# Nanobody design against a glutamine amidotransferase domain-containing protein

The target was a glutamine amidotransferase domain-containing protein from Alphaproteobacteria.

Target sequence: MTASGKPPRSAHNPRHIIVIEHEAANAADNGLKHLAIRDVAVRLVRPYLGEKLPMLDERIAGVIIKGGPQFVTDLDRFPYLRDEIAFADTVMKRGVPLLGICLGAQMIAHHLGAAVGFHPQGHVALGYYPLEITEAGEHYFPDGLMTLAGNAQGFACPRDATLLAKGPLFANQAFSLGETTVAFQFHPEVDRTILDQWQRELADNVGKPGAQSFEEQDAGFEAHNQRLAEWYGQFLDRFFDLNMAYWRADF

Starting nanobody, numbered sequentially: QVQLQESGGGLVQAGGSLRLSCAASERVFSLPIMGWFRQGPGKEREFAAAIRRSSGTTYYADSVKGRFTISRDNDKNTVYLQMNSLKPDDTAVYYCAAAEVFDENSGRLIGDEIYWGQGTQVTVSS

Predicted starting complex, target first:
Amino acid sequence: MTASGKPPRSAHNPRHIIVIEHEAANAADNGLKHLAIRDVAVRLVRPYLGEKLPMLDERIAGVIIKGGPQFVTDLDRFPYLRDEIAFADTVMKRGVPLLGICLGAQMIAHHLGAAVGFHPQGHVALGYYPLEITEAGEHYFPDGLMTLAGNAQGFACPRDATLLAKGPLFANQAFSLGETTVAFQFHPEVDRTILDQWQRELADNVGKPGAQSFEEQDAGFEAHNQRLAEWYGQFLDRFFDLNMAYWRADF
Amino acid sequence: QVQLQESGGGLVQAGGSLRLSCAASERVFSLPIMGWFRQGPGKEREFAAAIRRSSGTTYYADSVKGRFTISRDNDKNTVYLQMNSLKPDDTAVYYCAAAEVFDENSGRLIGDEIYWGQGTQVTVSS
């Protein structure tokens, strides 16, 4: 606050992307790094720590809901997810671009009335798996893209959504709803630091049906993650129109 | 290796002005965000100002808005903090920093690469 109590005239007030997080992390993922390279302002919001979601206004021009260890199938245990779902509903109705990743995708699917739950055969996805791209998904994904999974629950494709990609363990890997909502079961945003953290924290999942060993995960990372991260940056550029000057201009 | 080096600190009377400089290595200067943080006596380090490399977009803590201006000189790999209308409460060690990501909500630097200078003392006398 200035001495006069008025906002400083030098304040730059660009549009920004809200990023909703569900776990403690000091590392930036490849999505956040890409937004920074594109000079796009971000606000990280952590409702699991009691932080409040903002009222949607014209400065909020995009939303990303990240993954996390919570289950949308147990809202009593994770009540802040109700607030996130209500926020996501408003974002979708206003036509603001919305991306859900893993838990975020499951929350969107759940809100749209689709089933979310554990694999019927008890499989857990952990490591790198191929995408099978649908006809509608050809505009989103290149052939041969290998994606990183880290999930025990999956989603059905919502009735009014378009399925974009399928996978070998959890059948539904990506969907879109209209032009402004996209959901990914897989993790395009993970870098080496975050994968190392996963290997420490999710070690108990190694050995479960479907999960890859640490050695397989490391090999998959070395072989595939650079392409996945490059694709994710290109996806973000298109989905949020990141090259448009309005992201850097005062609102 | 020298990554960030602050200069320009010192003693100044209330109401006065001071300009801090932060010279960065070419690599560190190429990171998306550079900024200034400060730590007053008995206080925790707090955000003061930040600037994005690409657009020059600037961010300020409420306590310094209108009085402080951050800027970049790409030819010299240097970031400046122009401090005007200084108050005794501005007395602090001022740290230059560089990082991959800046969170507007918390004023935090985030990333695998976060660099800090050694700090320069600014003392504002009444």

Every structure and effect described here was computed, not measured.

## Step 1: position 55

With phenylalanine in place of Ser55, predicted binding suffered badly. This CDR2 serine had hydrogen-bonded to target Asp39 and touched target Arg248. The mutant could not be placed reliably, perhaps because a rigid ring did not fit this polar spot.

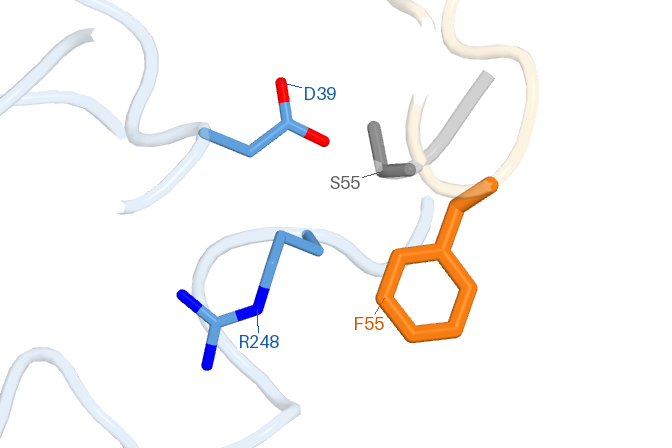
Phenylalanine in place of Ser55 near target Asp39 and Arg248, with the old side chain gray, the new orange and target residues blue. The close-ups each come from a single predicted structure, whose polar contacts are dashed; the description keeps to bonds found in a majority of the models.

## Step 2: position 56

Leucine in place of Gly56 left predicted binding about unchanged. The CDR2 glycine had only grazed target Asp39. The pose shifted and leucine found no lasting partner, so the starting design remained the running best.

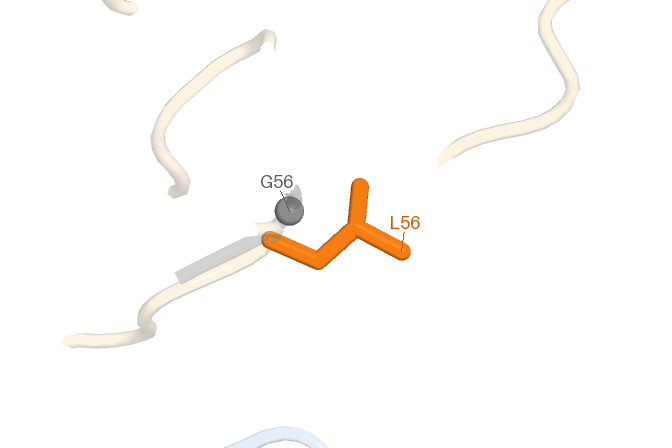
Leucine in place of Gly56, with no target residue close enough to draw.

## Step 3: position 100

With threonine in place of Glu100, the binder plausibly bound far worse, according to the model. This CDR3 glutamate had rested against the target's helical Lys33. No dependable complex emerged, suggesting that its negative charge or reach mattered.

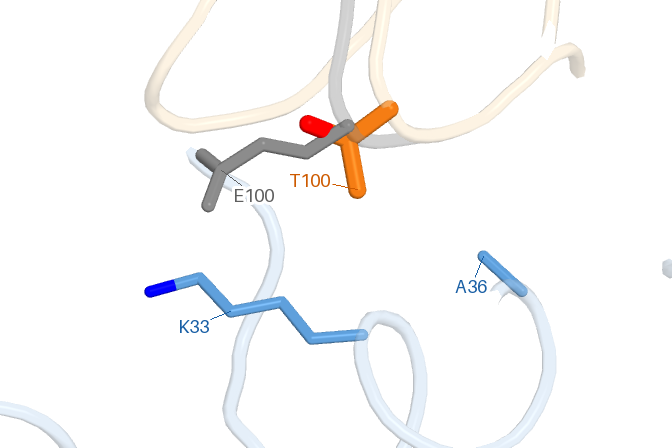
Threonine in place of Glu100 near target Lys33 and Ala36.

## Step 4: position 104

The mutant with isoleucine in place of Glu104 looked like a large improvement in predicted binding. Isoleucine kept this CDR3 position's backbone hydrogen bond with target Val42 and added packing against target His16, Ala41, Val42 and Arg43. A branched hydrophobic side chain apparently covered this strand surface better than a carboxylate. Although binder Ile110 lost touch with target Ala27, this became the running best.

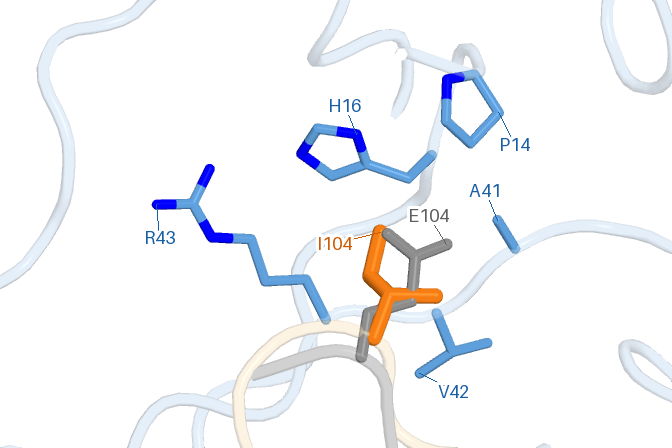
Isoleucine in place of Glu104 near target His16, Ala41, Val42 and Arg43.

## Step 5: position 52

As a result of methionine in place of Arg52, predicted affinity rose. The CDR2 arginine had formed a salt bridge with target Asp39. Methionine lay against both that residue and target Ala41, while binder Ser55 also packed against the aspartate. Flexible nonpolar contact seemed worth more here than the charge pair, and the mutation was carried forward.

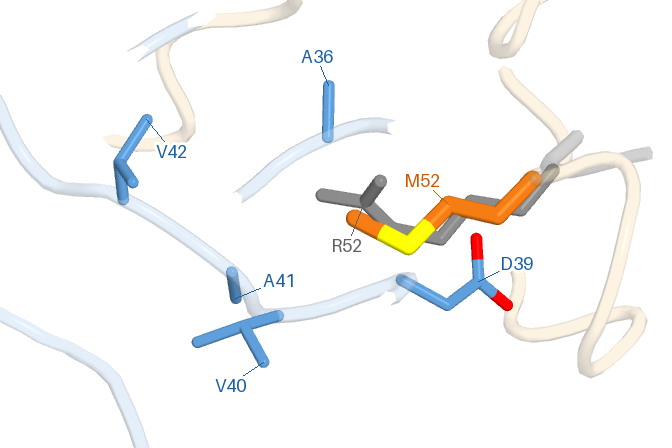
Methionine in place of Arg52 near target Ala36, Asp39 and Ala41.

## Step 6: position 103

With tyrosine in place of Asp103, modelled binding suffered. The CDR3 aspartate had hydrogen-bonded to the backbone of target Leu44. Tyrosine touched target Leu32, Val42 and Leu44, but the wider contact apparently did not repay the lost bond, and the mutation was dropped.

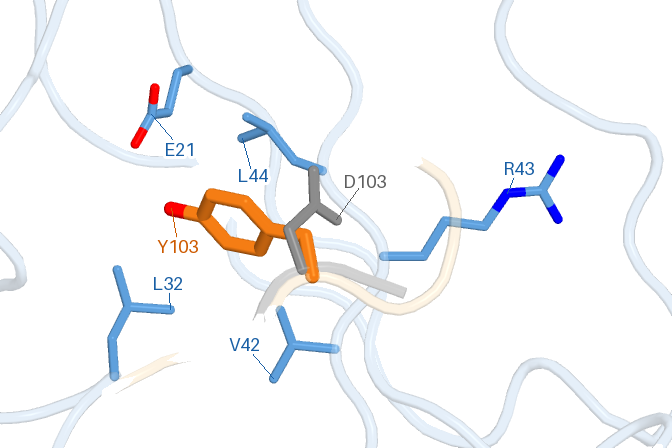
Tyrosine in place of Asp103 near target Leu32, Val42 and Leu44.

## Step 7: position 101

Isoleucine in place of Val101 weakened predicted binding. The larger CDR3 residue kept valine's contacts with target Ala28 and Leu32 and reached target Lys33, but binder Asp112 lost its hydrogen bond to target Thr193. The extra carbon may have nudged the loop, so valine stayed.

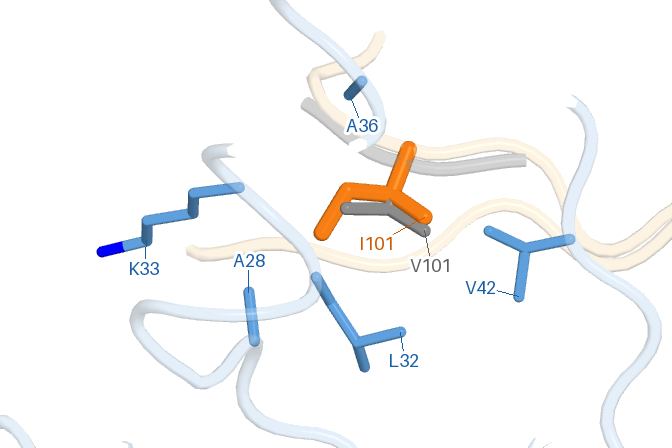
Isoleucine in place of Val101 near target Ala28, Leu32 and Lys33.

## Step 8: positions 54 and 102

With histidine in place of Ser54 and lysine in place of Phe102, the binder was expected to bind much worse. Serine had rested on target Asp39, whereas histidine only brushed target Ile37. Both residues at 102 merely grazed target Val42.

The pose moved, and binder Ile104 traded target His16 for Pro14. Binder Ser55 left target Arg248, and binder Asn105 lost its backbone partner, target Leu44. Neither mutation could be blamed alone, and both were dropped.

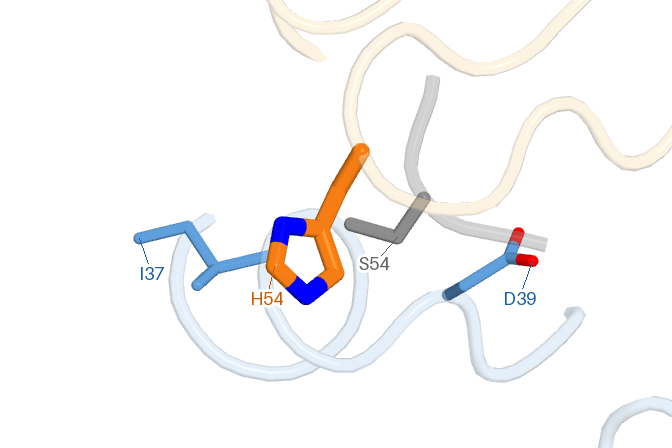
Histidine in place of Ser54 near target Ile37 and Asp39.

## Step 9: position 104

The mutant with valine in place of Ile104 looked like a step backward in the prediction. It kept the backbone bond to target Val42 and contact with target Arg43, which binder Asn105 now hydrogen-bonded as well. However, it no longer reached target His16 or Ala41. Isoleucine's extra length seemed important and was retained.

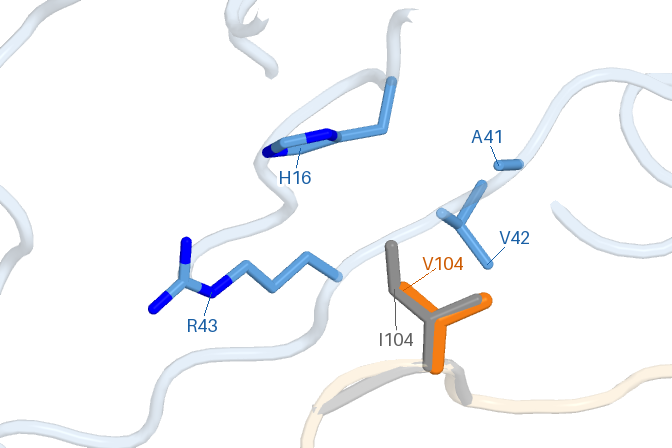
Valine in place of Ile104 near target His16, Ala41, Val42 and Arg43.

## Step 10: positions 55 and 103

With glutamine in place of Ser55 and isoleucine in place of Asp103, modelled affinity was gained. Glutamine lost serine's side-chain hydrogen bond to target Asp39 but kept the backbone bond and contact with target Arg248. Isoleucine gave up the bond to target Leu44 and nestled against that residue and target Val42, perhaps fitting better than tyrosine had.

Binder Met52 also reached target Ala36, binder Ser54 bonded to the backbone of target Ile37, and binder Thr57 bonded to target Asp39. The pair became the running best, with credit inseparable between them.

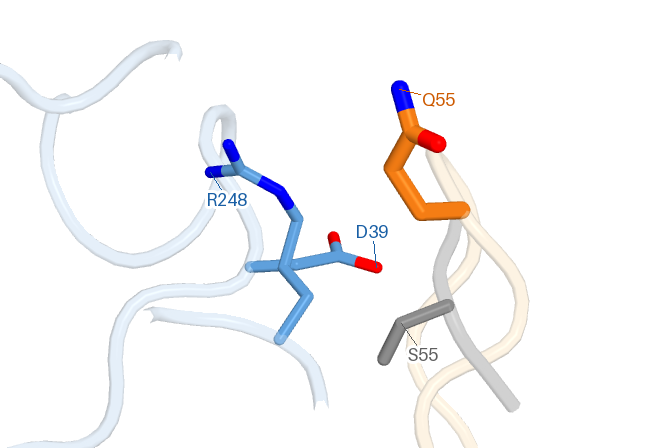
Glutamine in place of Ser55 near target Asp39 and Arg248.

## Step 11: position 55

With lysine in place of Gln55, predicted binding was essentially unaffected. Lysine kept the backbone bond to target Asp39 but lost contact with target Arg248. A positive charge brought no evident benefit, and glutamine stayed.

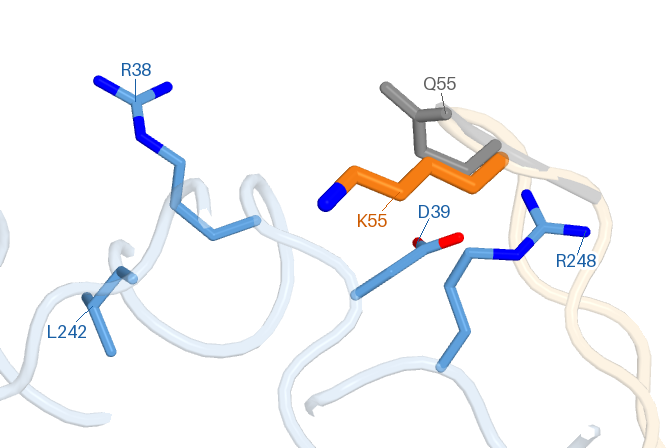
Lysine in place of Gln55 near target Asp39 and Arg248.

## Step 12: position 56

Lysine in place of Gly56 left computed binding much the same. Glycine's backbone had by now formed a hydrogen bond with target Asp39, while lysine made no persistent contact. That bond seemed dispensable, though the running best kept glycine.

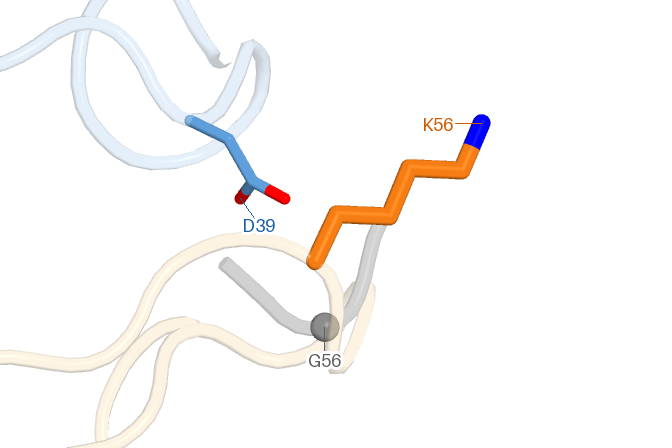
Lysine in place of Gly56 near target Asp39.

## Step 13: position 53

With lysine in place of Arg53, the modelled binder plausibly bound about as well. The CDR2 arginine had only skimmed target Asp39, and lysine engaged nothing consistently. There was probably little to lose, and arginine remained.

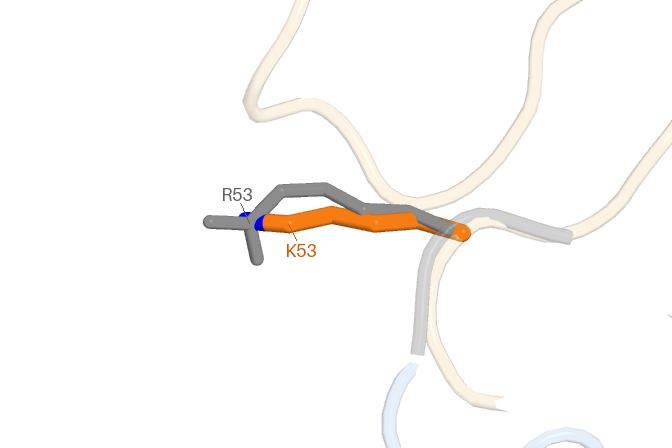
Lysine in place of Arg53, with no target residue close enough to draw.

## Step 14: positions 32 and 102

The mutant with valine in place of Pro32 and serine in place of Phe102 looked like a major setback for predicted binding. In CDR1, valine kept proline's contact with target Ala36 and added target Ile37. Serine lost phenylalanine's faint contact with target Val42, which binder Ile104 now touched. These small changes did not explain the drop. Either original residue may have supported loop shape, and both stayed.

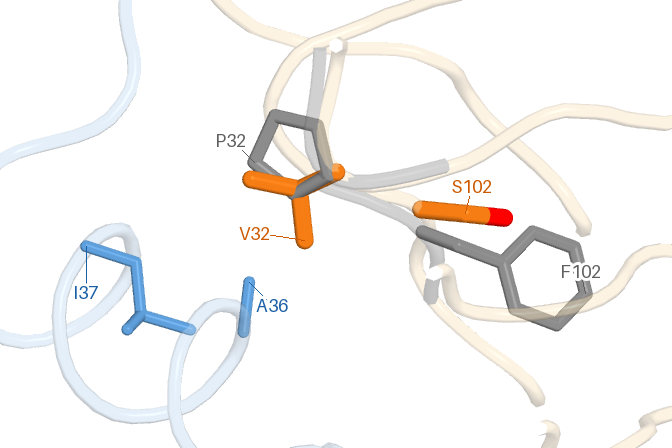
Valine in place of Pro32 and serine in place of Phe102, with target Ala36 and Ile37.

## Step 15: positions 53 and 57

With proline in place of both Arg53 and Thr57, much predicted affinity was lost. Arginine had been peripheral, but threonine had hydrogen-bonded to target Asp39. The model found no trustworthy pose. Proline cannot donate that bond and restricts the backbone, so either mutation might have disrupted CDR2. Neither was kept.

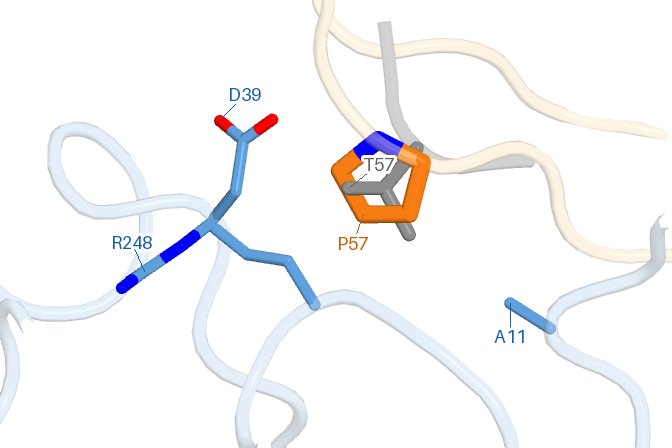
Proline in place of Thr57, laid onto the earlier design's pose, near target Ala11, Asp39 and Arg248.

## Step 16: position 52

With arginine in place of Met52, predicted binding suffered greatly. Arginine touched target Asp39 without restoring the salt bridge and lost methionine's contact with target Ala36. Binder Ser54 switched its hydrogen bond from target Ile37 to Asp39, and binder Tyr59 left target Ala41. This again suggested a preference for a nonpolar residue, and methionine stayed.

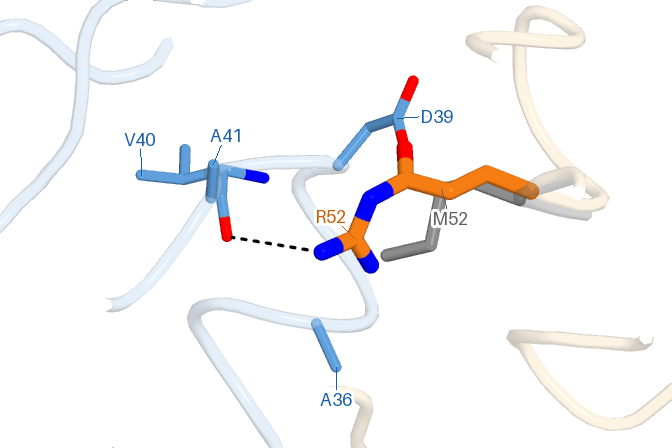
Arginine in place of Met52 near target Ala36, Asp39 and Ala41.

## Step 17: positions 56 and 59

Serine in place of Gly56 with histidine in place of Tyr59 left predicted binding roughly unchanged. Serine preserved the backbone bond to target Asp39. Tyrosine had lain against target Ala11, Pro14 and Ala41, while histidine only brushed the latter two. This CDR2 edge seemed tolerant, but the pair was not adopted.

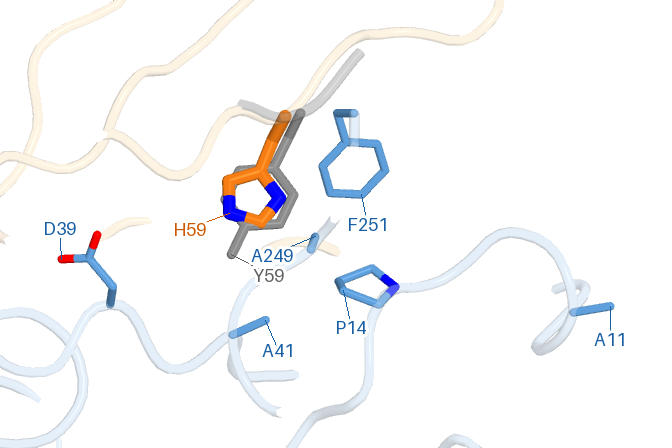
Histidine in place of Tyr59 near target Ala11, Pro14 and Ala41.

## The resulting design

The overall best came from step 10 and carried Met52, Gln55, Ile103 and Ile104. It had a confidently modelled interface and was predicted to bind far better than the start.

Final sequence: QVQLQESGGGLVQAGGSLRLSCAASERVFSLPIMGWFRQGPGKEREFAAAIMRSQGTTYYADSVKGRFTISRDNDKNTVYLQMNSLKPDDTAVYYCAAAEVFIINSGRLIGDEIYWGQGTQVTVSS

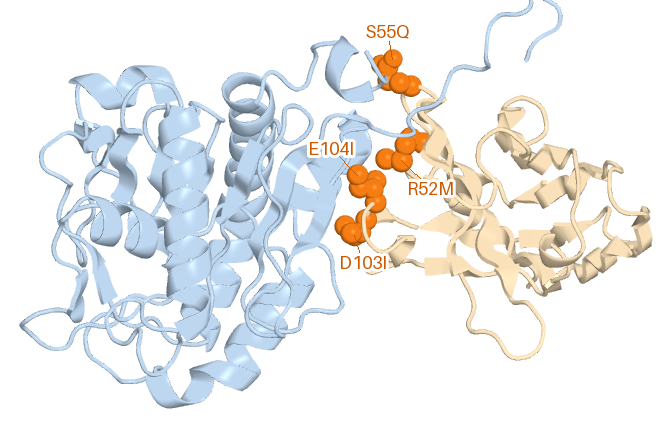
The final complex, with the target pale blue, the binder pale orange and side chains differing from the start as orange spheres.

## What the target wanted

The predictions favored aliphatic CDR3 side chains along the target's Val42 to Leu44 strand, secured by backbone hydrogen bonds. Isoleucine at binder position 104 beat both glutamate and valine. Isoleucine at 103 was favored alongside Gln55, although it was never tested alone. Near target Lys33, the binder did best with compact Val101 and acidic Glu100, which joined binder Asp112 in forming salt bridges to that lysine.

Around target Asp39, the predictions favored nonpolar Met52 and a CDR2 loop offering hydrogen bonds, with no gain from added positive charge. Binder position 55 accepted flexible polar side chains, and 56 tolerated varied ones.

The single mutations to avoid were aromatics at binder positions 55 and 103, threonine at 100, isoleucine at 101 and a return to arginine at 52. Replacing Phe102, Pro32 or Ser54, or adding CDR2 prolines, also looked risky, though those changes were tested only in pairs.